Redesigning a minibinder against the receiver-domain surface of a bacterial response regulator

The site poses a mixed chemical problem. Greasy target side chains (F83, F88, L91, V92) lie close to charged ones (R85, R95, E102), and the target strand holding L103 and R105 offers backbone hydrogen bonds that only a well-aligned partner can use. A binder must therefore bury hydrophobic surface without leaving charges unanswered. The target is a response regulator with a CheY-like receiver domain, an ATPase domain and a DNA-binding domain. All structures and binding effects described here were computed with a model; none was measured in the laboratory.

Target sequence: MAKRILIIDDDASARRAFQTALRSQGYEILEADNGATGSQMAIEKDVDLVYLDLRMPSIDGVETLRRIRAVKDDLVVYIVTVFQREFFDELVTARGEGLSFELLRKPLASDQLIAITADILSVDNTGDTRWC

Starting binder, 79 residues: QSAEEILRRIERVLRGMGVPFDVEPIDLDGDRYFLVSASGPVSKEDMRRLVALGAFSVYMPDPDGRARRYFLYLIDEEQ

In the starting model, binder strand 3 paired with target L103 and R105, while F56 of the binder filled the pocket around target F88, L91 and V92. All mutations below are in the binder, and each round was compared with the running best.

Round 1. For binding to the target, L28I + Y59W + A67P was predicted to be beneficial, and the trio became the running best. L28, on strand 1, had packed on target F83; I28 also reached Q84 and F88. On strand 3, Y59 had packed on target Y78, I116 and I120, and W59 added D119 and a hydrogen bond to Y78. P67, on strand 4, kept A67's contacts with target Q112 and I116. The larger aromatic surface of W59 may have helped, though the three mutations were not separated.

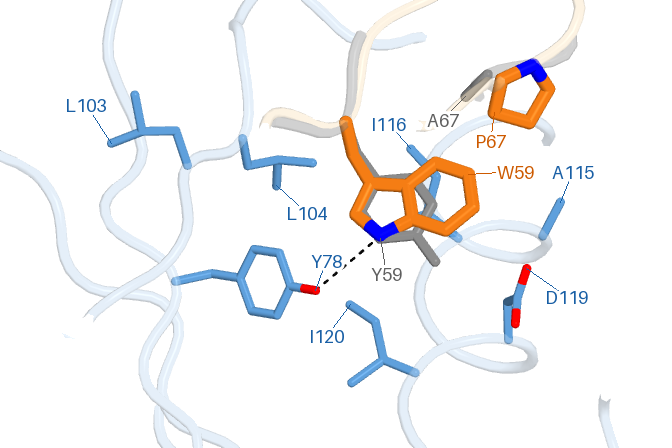
Close-up of Y59W and A67P, with the old side chains gray, the new ones orange and target residues, including Y78, I116, D119 and I120, blue. Throughout, dashed lines are the polar contacts of just the one model drawn; the description keeps to bonds found in a majority of the models.

Round 2. The interface with the target after Y33F + F56L + R69K was, per the model, far less stable, and the running best stayed in place. F33, on strand 2, still packed on target F88. On strand 3, F56 had touched target F88, L91, V92, R95, F101 and L103; L56 lost R95 and F101. On strand 4, K69 kept the salt bridge to target E102 but lost R69's hydrogen bond to Y78. Leucine's smaller, non-aromatic side chain probably filled the greasy pocket less well, but the trio hides each share.

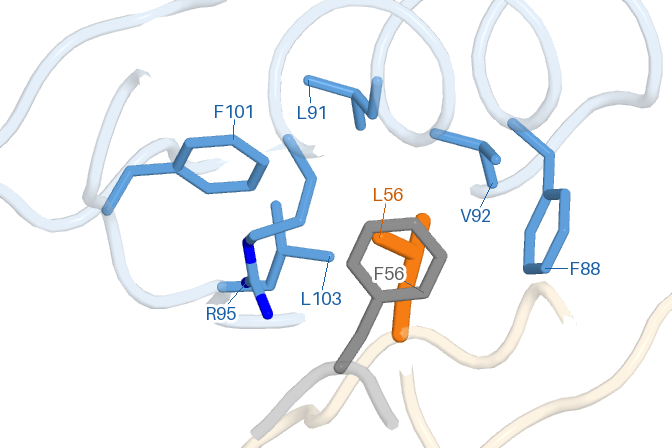
Close-up of F56L beside target residues F88, L91, V92, R95, F101 and L103.

Round 3. Binder with S57K + G65E + L72W was predicted to be a much weaker hit than the running best, and it was set aside. Beforehand, S57 on strand 3 had hydrogen-bonded to target E102 and paired with L103 through its backbone. On strand 4, G65 had made a backbone hydrogen bond to target Q112, and L72 had packed on F83 and F88. The model could not settle on a reliable placement for the new residues, so their contacts cannot be compared. Three larger side chains may simply have been too bulky for this close-packed face.

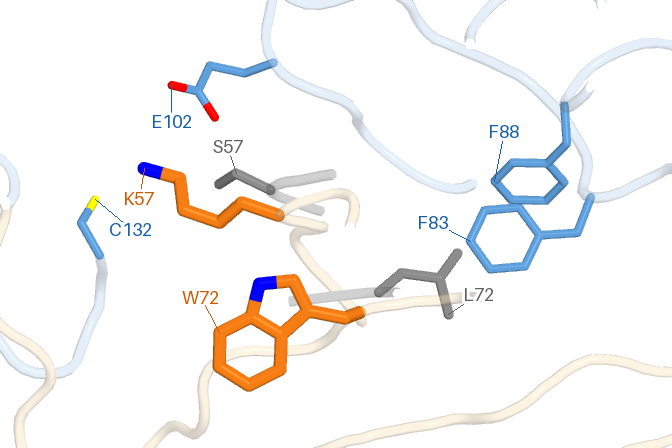
Close-up of S57K and L72W near target residues F83, F88, E102 and C132.

Round 4. Per the model, binding after I28L + S57A + P67A, relative to the running best, moved downward, so nothing was carried forward. Two of these mutations restored starting residues. L28 kept target F83 but lost Q84 and F88, while A67 held the same two target residues as P67. A57 gave up the hydrogen bond to target E102 yet kept the backbone pairing with L103 and also touched W131. The narrower reach of L28 is one possible cause, but the trio does not isolate it.

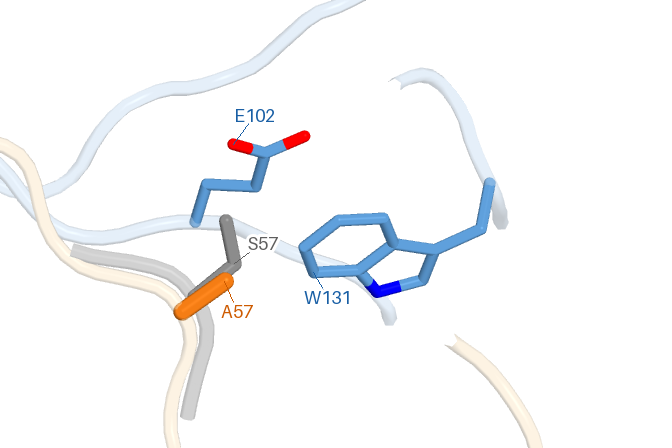
Close-up of S57A beside target residues E102 and W131.

Round 5. For binding to the target, D31Q + V58Y + P67F was predicted to be detrimental, and the running best was kept. On strand 2, Q31 still packed on target R85 but lost D31's salt bridge to it. Y58, on strand 3, spread from target F83 and L103 onto F88, L104 and R105. F67, on strand 4, added L104, R105 and L108 to Q112 and I116. The contacts do not explain the result: the two aromatics touched more of the target, yet the prediction fell.

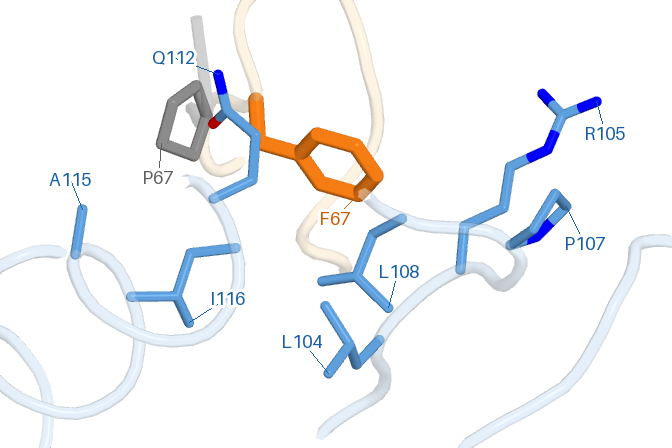
Close-up of P67F among target residues including L104, R105, L108, Q112 and I116.

Round 6. The interface with the target after M47R was plausibly more stable in the model, and this single mutation entered the running best. M47, on helix 2, had only grazed target E102. R47 lay near both E102 and D124, though still without firm contact, while neighboring K44 gained a hydrogen bond to the backbone of D124. W59 lost its hydrogen bond to target Y78. A likely reason for the gain is charge: arginine is positive, and both nearby target residues are acidic.

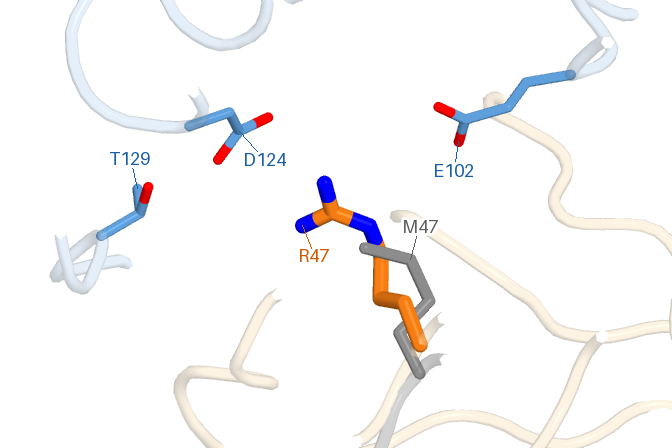
Close-up of M47R near target residues E102, D124 and T129.

Round 7. Binder with P41R + K44R + L74Y was predicted to be a comparable hit to the running best, which was left unchanged. P41, on strand 2, had made only slight contact with target T129, whereas R41 formed a salt bridge with D119. On helix 2, R44 exchanged K44's hydrogen bond to the backbone of target D124 for one to the backbone of target D74. Neither L74 nor Y74, on strand 4, held a steady target contact. Contacts gained and lost may roughly have balanced.

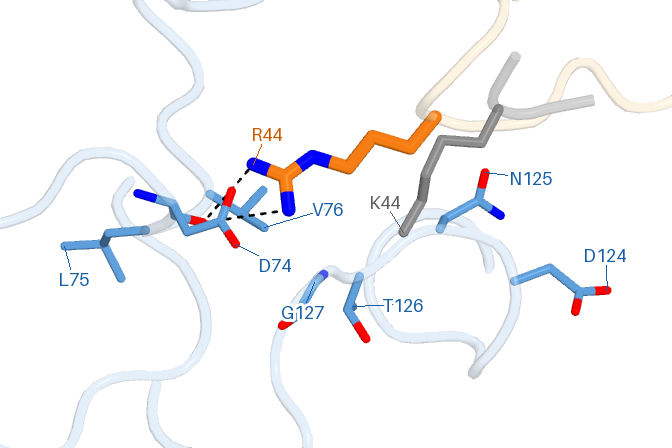
Close-up of K44R with target residues including D74, D124, N125 and G127.

Round 8. Per the model, binding after D31I + P41R + S57A, relative to the running best, moved upward, and all three mutations were carried forward. I31 lost the salt bridge to target R85 but packed on Q84 and R85, and no longer placed an acid near target D89. R41 formed salt bridges with target D124 and D128, despite lying close to the like-charged R130. A57 lost the hydrogen bond to E102 and kept the pairing with L103. The whole pose shifted: binder A38 now packed on target W131, while G40 and V42 paired with W131 and T129 through their backbones. R41's positive charge suits the two acids, but the gain belongs to the trio.

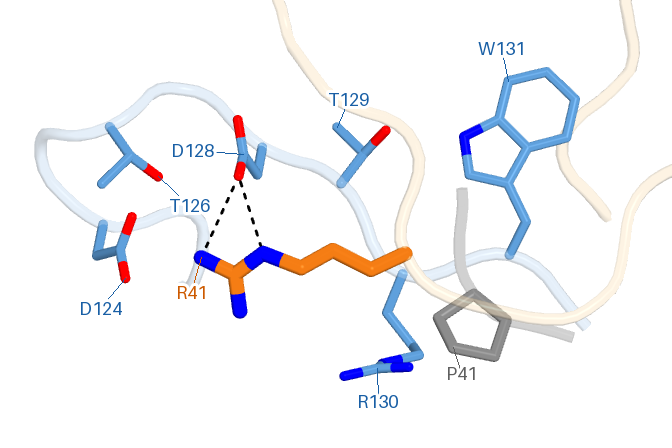
Close-up of P41R with target residues including D124, D128, T129 and R130.

Round 9. For binding to the target, E24R + D27E + D76R was predicted to be strongly detrimental, and the running best stood. Positions 24 and 27, on strand 1, had no steady target contact before or after. D76, in a loop, had lightly touched target R85, and R76 lost even that. Elsewhere, R41 lost its salt bridge to target D128, and R47 its hydrogen bond to the backbone of G127. Putting a positive charge near R85 may have contributed through repulsion.

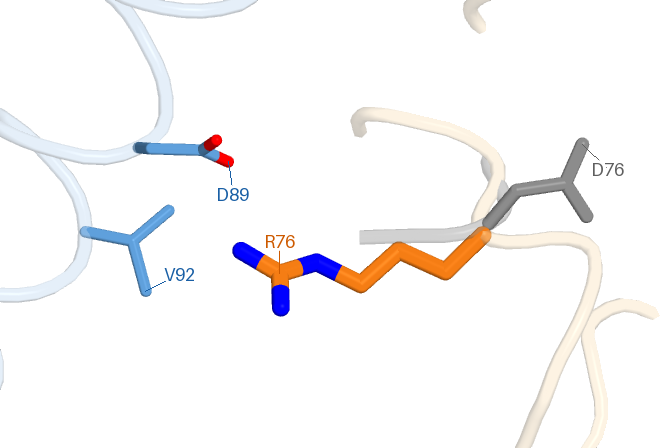
Close-up of D76R near target residues D89 and V92.

Round 10. The interface with the target after F34V + L74Y + E77P was plausibly less stable by the model's estimate, and the trio was dropped. F34, on strand 2, touched no target residue, and neither did V34. Y74, on strand 4, kept target F88 and added V92 and a hydrogen bond to D89, while P77, in a loop, packed on R85. These local gains do not explain the decline. At the other edge, A38 lost target W131 and R41 lost its salt bridge to D128.

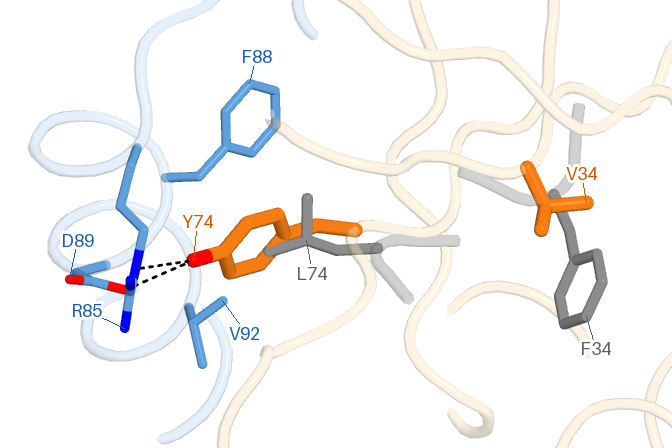
Close-up of L74Y and F34V near target residues R85, F88, D89 and V92.

Round 11. Binder with G40W + R47Y + R68L was predicted to be a much weaker hit than the running best, and it went no further. W40, on strand 2, lost G40's backbone pairing with target W131. On helix 2, R47 had held a salt bridge to target E102 and hydrogen bonds to T129 and the backbone of G127; Y47 only packed on E102. L68, on strand 4, lost a slight touch on C132. Neutral tyrosine cannot replace arginine's salt bridge, a probable part of the loss.

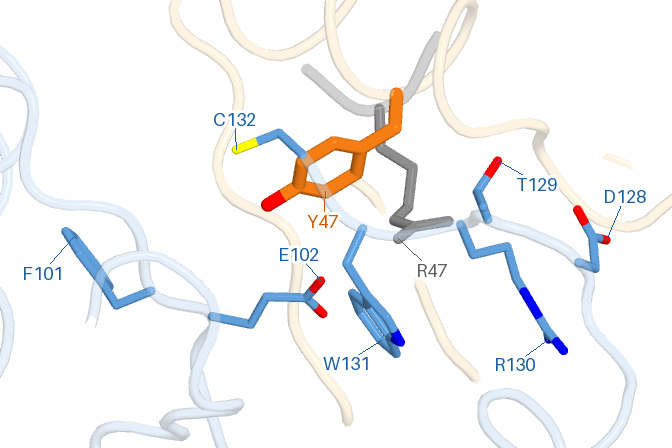
Close-up of R47Y among target residues including E102, T129, R130 and W131.

Round 12. Per the model, binding after R69K, relative to the running best, moved downward, and R69 was retained. Here the mutation stood alone. R69, on strand 4, had salt bridges to target E102 and D119, a hydrogen bond to Y78, and packing on T129 and W131. K69 kept everything except the link to D119. Lysine carries the same charge but fewer hydrogen-bonding groups, which may be why it served fewer partners. R41's salt bridge to D128 also disappeared.

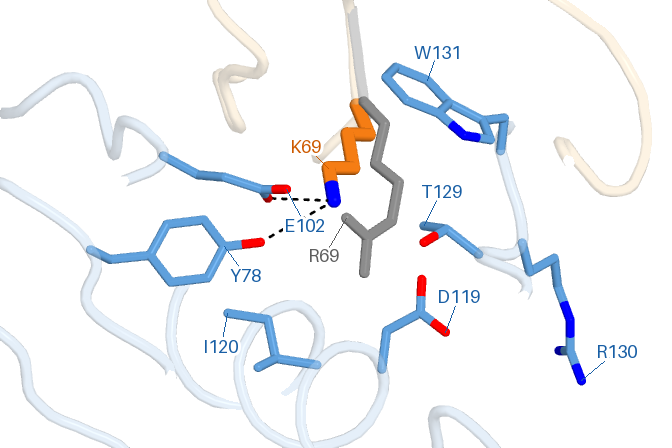
Close-up of R69K with target residues including Y78, E102, D119, T129 and W131.

Round 13. For binding to the target, V19T was predicted to be detrimental, and V19 was kept. This loop residue touched nothing on the target in either form. The changes appeared at a distance: R41 lost its salt bridge to target D128, V42 lost one backbone hydrogen bond to T129, and V51 no longer packed on R95. Threonine is more polar than valine and might have disturbed the binder itself, but the contacts do not show how.

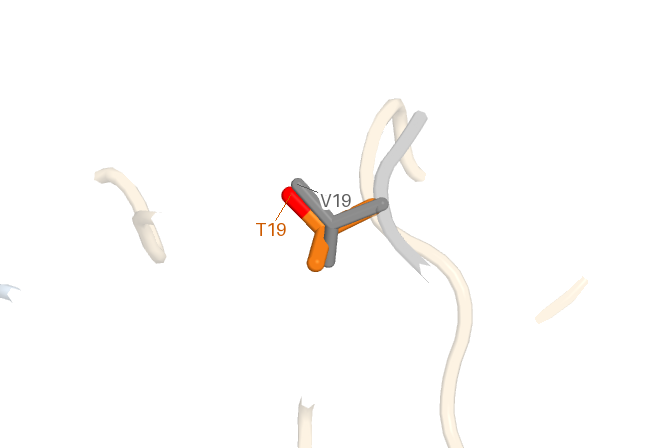
Close-up of V19T, with no target residue close enough to be drawn.

Round 14. The interface with the target after V42H + A57Y + F71I was plausibly less stable in the computed model, so the running best held. H42, on strand 2, kept its backbone pairing with target T129 and its packing on W131, but lost a second backbone hydrogen bond to T129. On strand 3, Y57 added W131 to A57's contacts, and on strand 4, I71 still packed on W131. R41 again lost D128, and R47 lost the backbone of G127. The trio leaves the cause open.

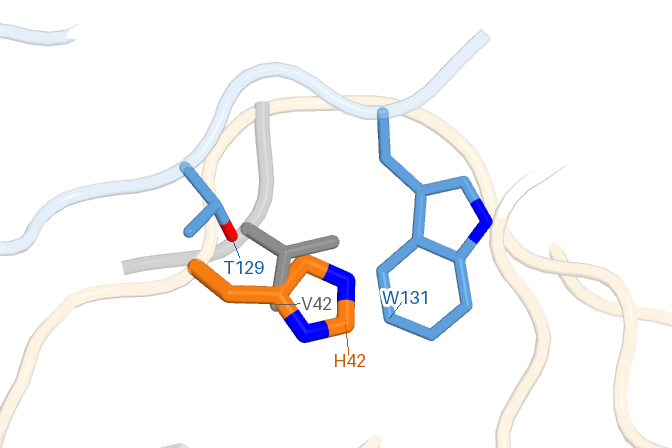
Close-up of V42H beside target residues T129 and W131.

Round 15. Binder with A38R + R68W + D76E was predicted to be a much weaker hit than the running best, and none of it was kept. A38, on strand 2, had packed on target W131; R38 had no steady contact. W68, on strand 4, lost the slight touch on C132, and E76, in its loop, only grazed V92. Backbone pairing of G40 with W131 and of V42 with T129 vanished too. Arginine's bulk at position 38 may have pushed this edge away.

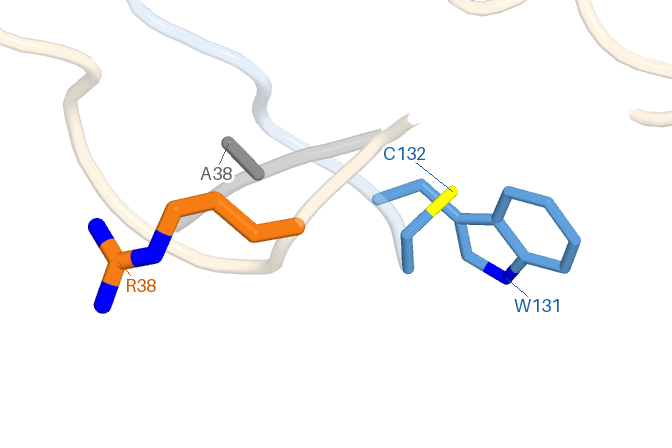
Close-up of A38R near target residues W131 and C132.

Round 16. Per the model, binding after A55G, relative to the running best, moved neither up nor down, and A55 stayed. This loop residue had lightly touched target R95. G55 made a backbone hydrogen bond to R95, while V51 lost its packing there. The mutation removed only a methyl group, consistent with so small an effect.

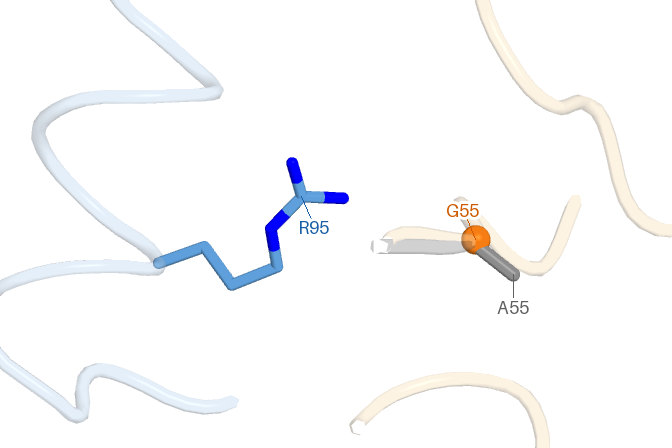
Close-up of A55G beside target residue R95.

The best design was the one reached in round 8, carrying L28I, D31I, P41R, M47R, S57A, Y59W and A67P. It was predicted to bind far better than the starting design.

Final binder: QSAEEILRRIERVLRGMGVPFDVEPIDIDGIRYFLVSASGRVSKEDRRRLVALGAFAVWMPDPDGRPRRYFLYLIDEEQ

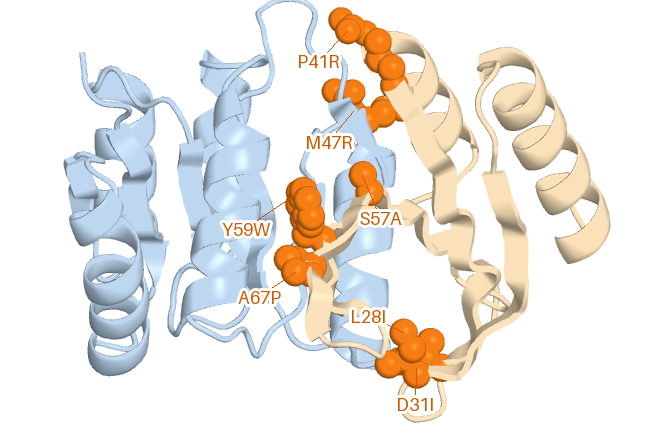
The whole final complex, with the target pale blue, the binder pale orange and the side chains that differ from the start shown as orange spheres.

What this target wants from a binder

The predictions favor a greasy center with positive charges around it. F56 fills the pocket around target F88, L91 and V92, and W59 covers Y78, I116 and I120; large aromatics look suitable at both positions, though each was tested only in a trio. Arginine is best supported at 47 and 69, where single mutations showed M47R helping and R69K hurting. There it faces acidic E102, with D119 also in reach of R69. R41 adds salt bridges to D124 and D128, and most later declines coincided with losing the one to D128, an association rather than proof.

Strand pairing matters as well. Small residues at 38, 40 and 57 accompany close backbone contact with the target, and bulkier replacements appeared only in losing trios. Isoleucine at 28 and 31 and proline at 67 arrived in winning trios, so their individual worth remains uncertain. Position 55 tolerates alanine or glycine. The predictions advise against trading the arginines at 47 or 69, adding bulk along the paired strands, or trusting extra contacts alone, since rounds 5 and 10 gained several and still declined. Even V19, far from the target, was predicted to matter.